Client: The site on coactosin-like protein poses a mixed chemical problem: a helical patch of methionine, alanine, threonine and glycines, bordered by lysines and a glutamate. A binder has to cover nonpolar surface while accommodating both charges.

The target is: MVAVDRDGLFSAYEAVRDDKTEEEWALFGYDDSNTVVHLKSGSQYDDFLTELKDEERCYAYLRIQSGDELSKRAKFVFVAWIGENVSGMKKAKVGTDKSSVKAVLKNFAIEISTGEKHELELEEVRAAVRKAGGANYGTGQ

My starting minibinder, the first working design, is: SIEVYAFVLAGLDVVEADPFGPDLDAPRGLFELLEEEAGKSDDMRRVRDIRRRVYVSILRGNRRRFMRALNELRRELRRILAAAQ

The two are predicted to dock like this:
């Protein structure tokens, strides 16, 4: 039912997972045809946060460094951002489309669905990753 | 509006594709939207009852009851859309 640019999404997802790239996050959203596409990637977490608007919905795949200085590891996070001013139909469509997006962006430690930027501050995300890792629960495959 | 009902009707195909998985965001989002729209009109009681039966059948993993309730919901939404023509 939902149209997804599977090749574009997968390429951006792989780049974030690849230790050899500078890409630390990728943003995905709906184009004019309501197809989910790769919108942009970046290396600076604050730049990712500036992309989140109250009027917009999107998805993100994040590379998060976790652990102490002696055992740092990359962990991956899936985000569904639904801004507070997004219409009810657009919000419901994120709910019906998420499984198709996660079928491409499938390996992640946790999922965060939110419309509040403070829940996506870097230390909050790191804390959520640590909590999930401490419990040995994974939300991905 | 009739746009909401048409949207929900189409979205039921997504719910049917994987009704018993751990991710309930699809049925939850559609049913919240439907509740808000149906609450504005005389459609509310019948739609709400069928919607409840769909949701309960998902939670209990009962495929037969789920398909029955889902198809009842499809028929009701189609009836609403036809009456708006």
């Amino acid at each position: 039912m939902v149209a997804v640019d599977r090749d574009g999404l997968f390429s951006a997802y792989e780049a974030v997972r690849d230790d050899k790239t500078e890409e630390e996050w990728a943003l995905f959203g709906y184009d004019d045809s309501n197809t989910v596409v790769h919108l942009k990637s970046g290396s600076q977490y604050d730049d990712f946060l500036t992309e989140l608007k109250d009027e917009e919905r999107c998805y993100a795949y994040l590379r998060i460094q976790s652990g102490d200085e002696l055992s740092k590891r990359a962990k991956f996070v899936f985000v569904a951002w639904i801004g507070e001013n997004v219409s009810g139909m657009k919000k419901a469509k994120v709910g019906t489309d998420k499984s198709s997006v996660k079928a491409v962006l499938k390996n992640f430690a946790i999922e965060i669905s939110t419309g509040e930027k403070h829940e996506l501050e870097l230390e909050e995300v790191r804390a959520a990753v640590r909590k999930a890792g401490g419990a040995n629960y994974g939300t991905g495959q | 509006s009739i746009e909401v009902y048409a949207f929900v009707l189409a979205g039921l195909d997504v719910v049917e594709a994987d009704p018993f998985g751990p991710d309930l965001d699809a049925p939850r989002g559609l049913f919240e939207l439907l509740e808000e729209e149906a609450g504005k009109s005389d459609d509310m009681r019948r739609v709400r009852d069928i919607r409840r039966r769909v949701y309960v059948s998902i939670l209990r993993g009962n495929r037969r009851r789920f398909m029955r309730a889902l198809n009842e919901l499809r028929r009701e939404l189609r009836r609403i859309l036809a009456a708006a023509q």

Consultant: The structures and outcomes here are all computed, with no measured affinities behind them. Mutations are always in the binder, and the residues they touch are the target's.

Client: In helix 1, Glu3 rests on target Met89 and Val14 on Thr96. Is E3D with V14Y worth it?

Consultant: Probably not; binding is predicted to fall sharply. The variant has no reliable placement on the target, so its contacts are unknown. Aspartate may be too short or tyrosine too bulky.

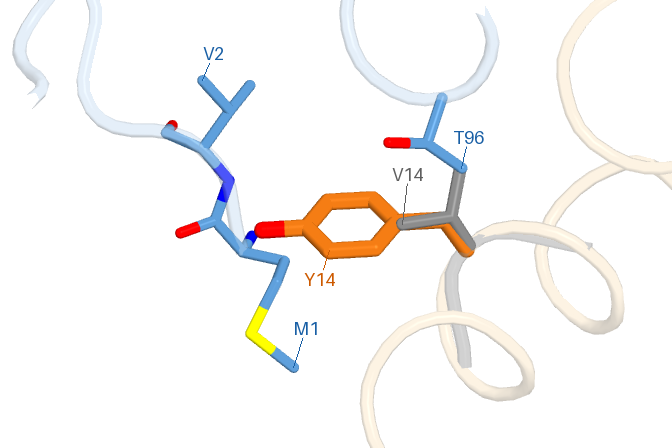
V14Y overlaid on the earlier pose near target Met1, Val2 and Thr96, with the old side chain gray, the new one orange and target residues blue. Throughout, dashed lines are the polar contacts of just the one model drawn; a bond that most other predictions lack is treated as absent in the text.

Client: Phe7 in helix 1 covers Met89, Ala92 and Lys93, and Ala26 in helix 2 touches Thr96. Evaluate F7M with A26V.

Consultant: Predicted affinity drops steeply, and the docking becomes uncertain. Methionine lacks the ring's broad face and valine suits helices less than alanine, so either could be responsible.

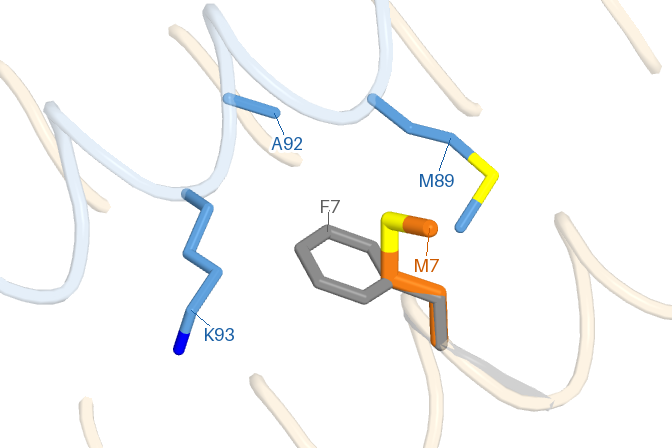
F7M overlaid on the earlier pose beside target Met89, Ala92 and Lys93.

Client: Ala10 and Asp13 in helix 1 have no steady target contact. Is the binder worse after A10I and D13Y?

Consultant: Yes, it is predicted to bind far worse, with no dependable pose. The contacts don't explain this.

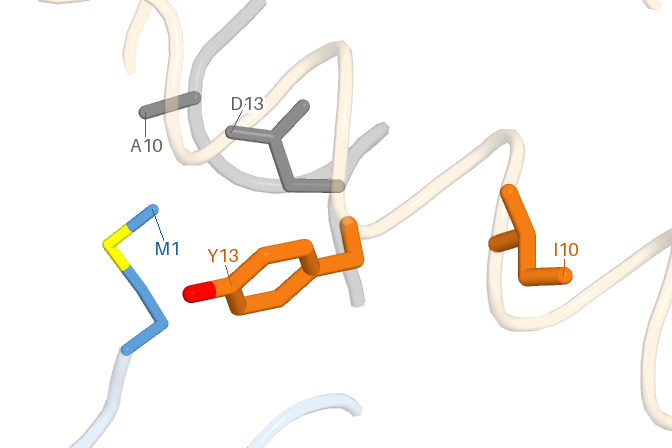
A10I and D13Y overlaid on the earlier pose near target Met1.

Client: In helix 2, Asp25 lies against Lys98 and forms a salt bridge with it, close to the like-charged Glu111. Leu33 covers Gly88, Met89 and Ala92. Are D25E and L33F worthwhile?

Consultant: Probably not; a large loss of binding is expected. No clear pose emerges. Charge and hydrophobicity are preserved, so the added size at either position may be the trouble.

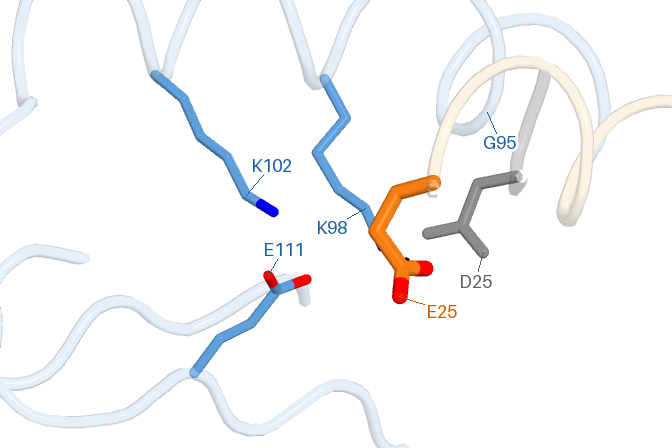
D25E with target Gly95, Lys98, Lys102 and Glu111.

Client: What do D25T and A26L do, replacing the partner of Lys98 and the alanine on Thr96?

Consultant: Modelled affinity decreases greatly, and the binder's placement is unresolved. Threonine cannot form the salt bridge, and leucine may crowd a close approach.

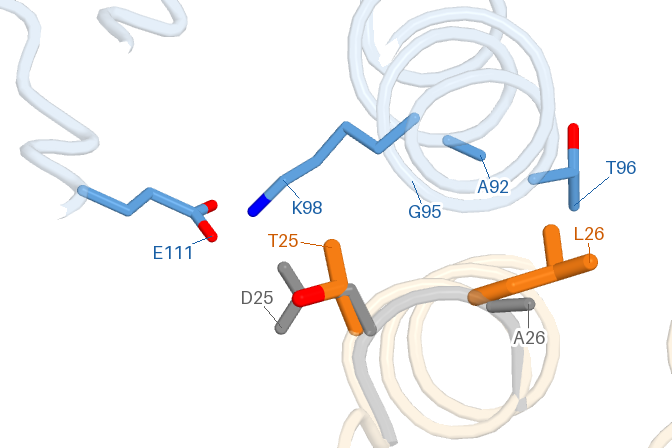
D25T and A26L overlaid on the earlier pose by target Ala92, Gly95, Thr96, Lys98 and Glu111.

Client: Phe7 and Leu33 both lie over Met89 and Ala92. Do F7E and L33Y make a worse binder?

Consultant: Yes, much worse by prediction, with no trustworthy complex. Putting a charge and a hydroxyl over nonpolar surface plausibly costs more in lost hydration than it returns.

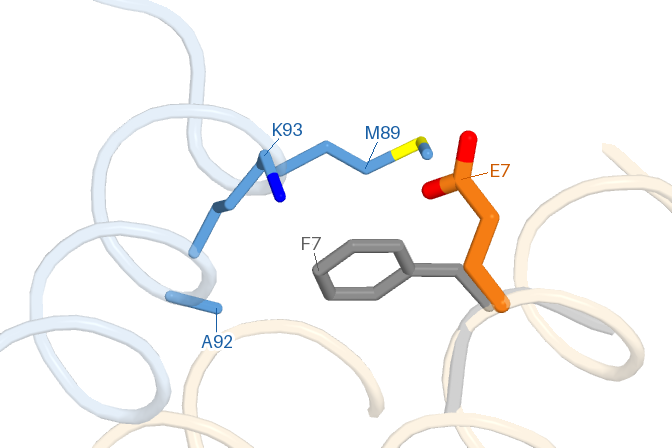
F7E overlaid on the earlier pose beside target Met89, Ala92 and Lys93.

Client: Glu3 touches Met89, and Leu30 in helix 2 touches Thr96. Would E3F with L30N pay off?

Consultant: Probably not; predicted binding falls a long way. The pose is undetermined. Asparagine is polar and a poor helix former, though the new ring could equally be at fault.

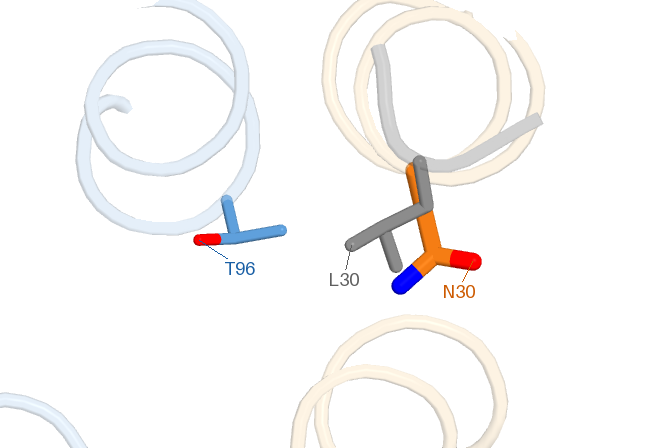
L30N overlaid on the earlier pose near target Thr96.

Client: Assess E3L with D25Q, changing the acids that meet Met89 and Lys98.

Consultant: Computed affinity is far lower, without a settled pose. Removing both negative charges may weaken the attraction to this lysine-rich site.

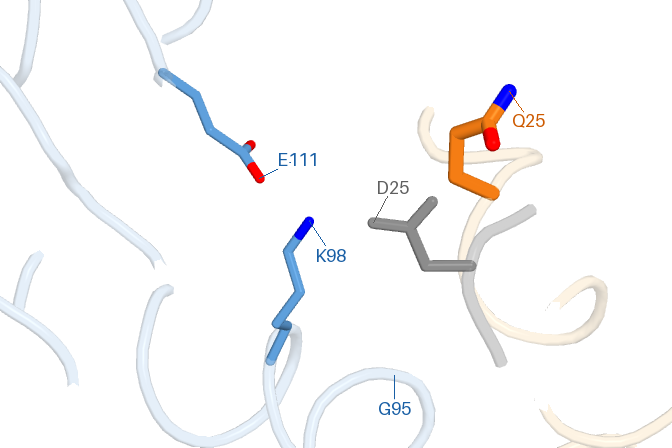
D25Q overlaid on the earlier pose by target Gly95, Lys98 and Glu111.

Client: E3A trims the side chain on Met89, and A10G trims one with no steady contact. Is that worse?

Consultant: Yes, the predicted loss is large, and the docking is unreliable. Alanine has less reach toward Met89, and glycine may loosen helix 1.

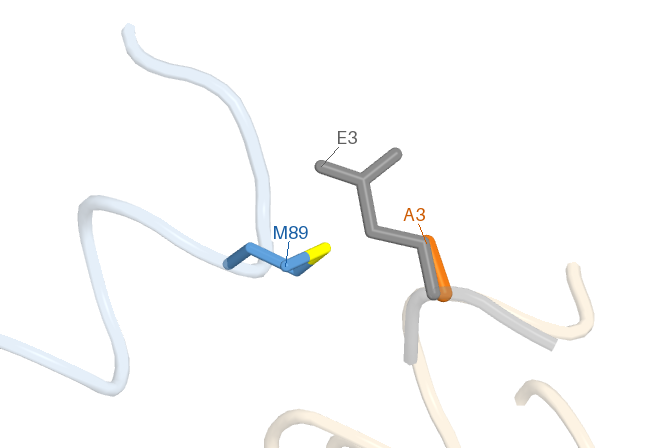
E3A beside target Met89.

Client: Is it worth pairing A10Q, at that noncontacting position, with L30H, at the leucine on Thr96?

Consultant: Probably not; binding is expected to weaken greatly. No convincing arrangement appears. Both mutations make nonpolar positions polar, which could disturb the binder's own packing.

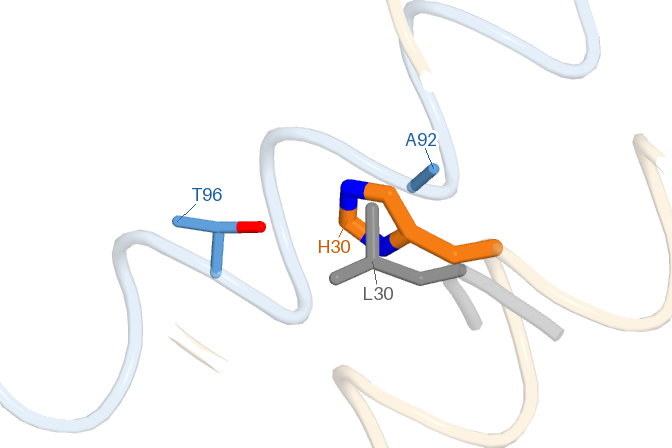
L30H near target Ala92 and Thr96.

Client: Evaluate A10F alone, where the alanine makes no lasting target contact.

Consultant: Predicted affinity plunges, and the pose is again uncertain. This time the loss belongs to position 10. Since variants with isoleucine, glycine and glutamine there also fare badly, I infer that a small, helix-favoring residue may help the binder hold its shape.

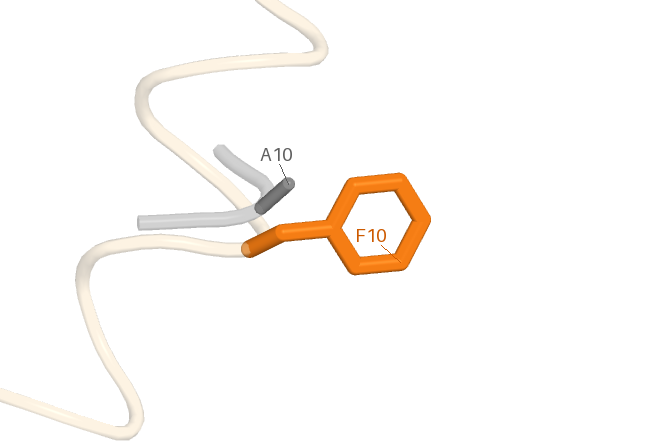
A10F, with no target residue close enough to be drawn.

Client: Pro19 sits in a loop without steady target contact, while Leu30 leans on Thr96. Do P19D and L30Q leave it worse?

Consultant: Yes, far worse in the prediction, with no secure placement. This is another polar replacement for Leu30, but losing the proline's rigidity could matter too.

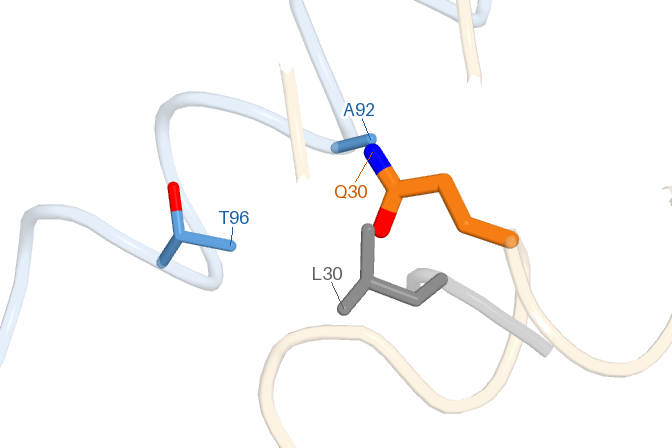
L30Q near target Ala92 and Thr96.

Client: Val14 contacts Thr96, and Asp23 in the loop forms a salt bridge with Lys102. Are V14I and D23R worth making?

Consultant: Probably not; a steep fall in binding is predicted. The complex is poorly defined. Arginine would face a lysine with like charge, though isoleucine's effect can't be separated. The starting sequence remains the working design.

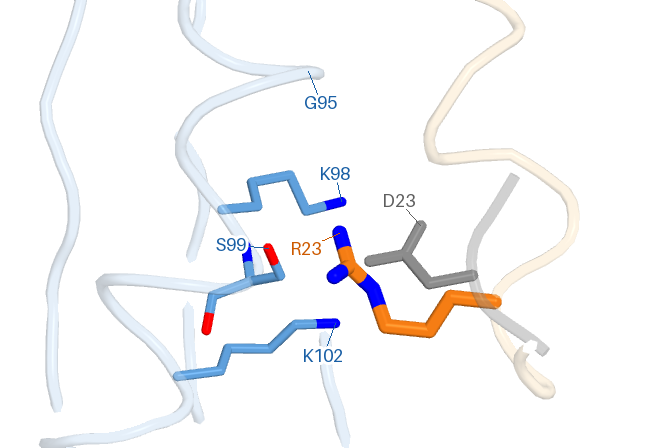
D23R overlaid on the earlier pose by target Gly95, Lys98, Ser99 and Lys102.

Client: Gly29 in helix 2 only grazes Ala92. What is the effect of G29L?

Consultant: Predicted affinity increases greatly. Leu29 settles against Ala92, and binder Asp25 gains a hydrogen bond to target Ser113. Leucine probably fills space that glycine leaves empty while steadying the helix. This variant becomes the working design.

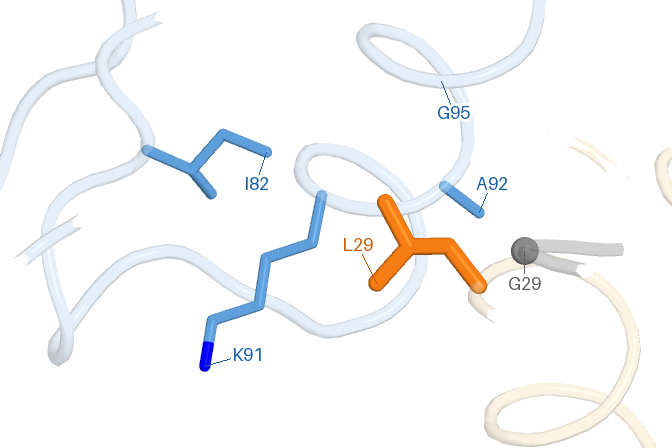
G29L among target Ile82, Lys91, Ala92 and Gly95.

Client: Val4 in helix 1 touches Met89. Asp23 now bridges to Lys98 and Lys102, near Glu111. Is the binder worse with V4I and D23L?

Consultant: Yes, it is predicted to bind much worse. Ile4 still meets Met89, but Leu23 lies against Glu111 without the salt bridges, and binder Leu30 leaves Thr96. The lost charge pairing is the likelier cause, consistent with the D23R variant, though neither isolates it. The working design stands.

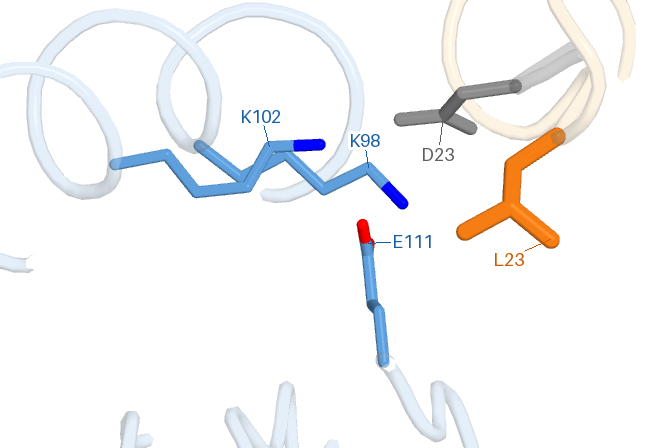
D23L with target Lys98, Lys102 and Glu111.

Client: Ala26 sits on Thr96 and Leu29 on Ala92. Is A26L with L29Y worth it?

Consultant: Probably not; predicted binding drops heavily. Leu26 reaches Gly95 and Thr96, and Tyr29 spans Ile82, Lys91 and Ala92. However, the binder loses Val4's contact with Met89, Asp23's bridge to Lys102 and Asp25's packing against Lys98. The added bulk may shift it off those partners. Neither mutation is kept.

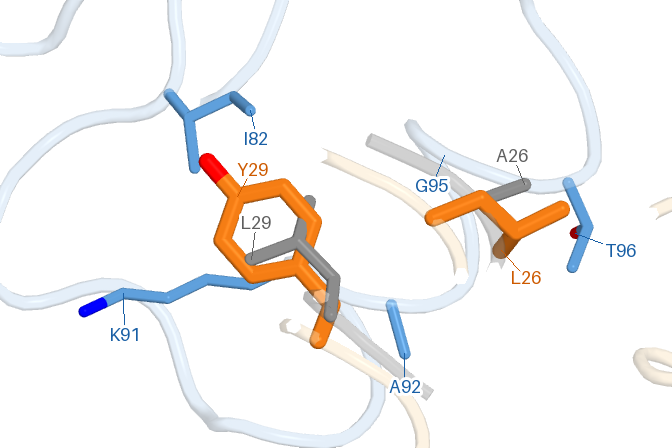
L29Y and A26L among target Ile82, Lys91, Ala92, Gly95 and Thr96.

Client: Gly11 in helix 1 just brushes Thr96, and Met67 in helix 4 has no steady target contact. Evaluate G11A with M67Q.

Consultant: Predicted affinity increases. Ala11 still only skims Thr96 and Gln67 stays clear, while binder Val4 and Leu30 lose their contacts with Met89 and Thr96, respectively. The contacts don't explain the gain; alanine may stabilize helix 1, but neither mutation appears alone. Both join the working design.

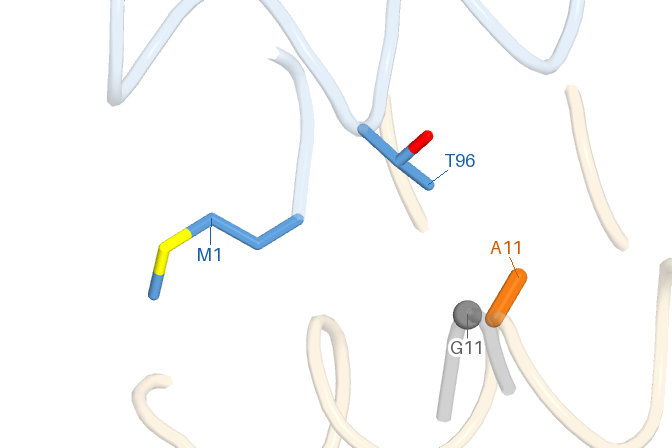
G11A near target Met1 and Thr96.

Client: Neither Pro22 in the loop nor Arg51 in helix 3 steadily touches the target. Is the binder worse after P22D and R51M?

Consultant: No, it is predicted to bind better. Neither new residue makes a steady contact, so the interface offers no direct explanation. Both make the binder more negative, which might suit the target's lysines. Both are carried forward.

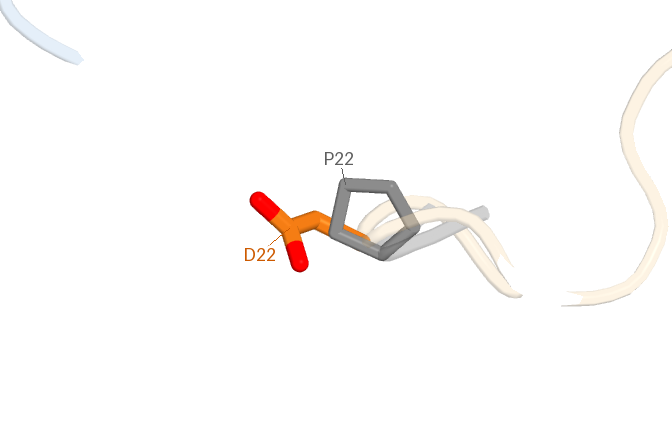
P22D, with no target residue close enough to be drawn.

Client: Which design comes out best overall?

Consultant: The one carrying G29L, G11A, M67Q, P22D and R51M. It has a confidently modelled interface and is predicted to bind far better than the start.

Its sequence is: SIEVYAFVLAALDVVEADPFGDDLDAPRLLFELLEEEAGKSDDMRRVRDIMRRVYVSILRGNRRRFQRALNELRRELRRILAAAQ

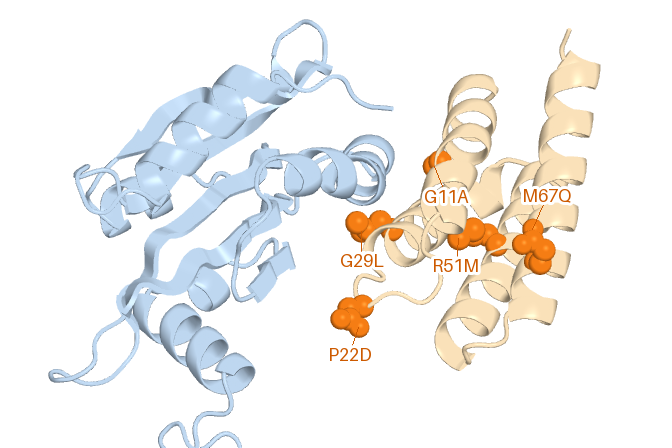
The whole final complex, with the target pale blue, the binder pale orange and side chains that differ from the start as orange spheres.

Client: So what does this target want from a binder?

Consultant: The predictions favor close nonpolar coverage of its helical patch. Binder Phe7 spreads a ring over Met89, Ala92 and Lys93, Leu33 covers Gly88 and Met89, and Glu3 also leans on Met89. Compact Val14 and Ala26 meet Thr96. Leucine at 29, against Lys91 and Ala92, has the clearest individual support.

At the charged edge they favor short acids: Asp23 pairs with Lys98 and Lys102, and Asp25 with Lys98 and Ser113, despite the nearby Glu111.

They disfavor a bulky ring at binder position 10. More tentatively, since the evidence comes from paired mutations, they argue against removing those aspartates, enlarging 14, 26 or 33, putting tyrosine at 29, replacing Glu3 or Phe7, or making 30 polar.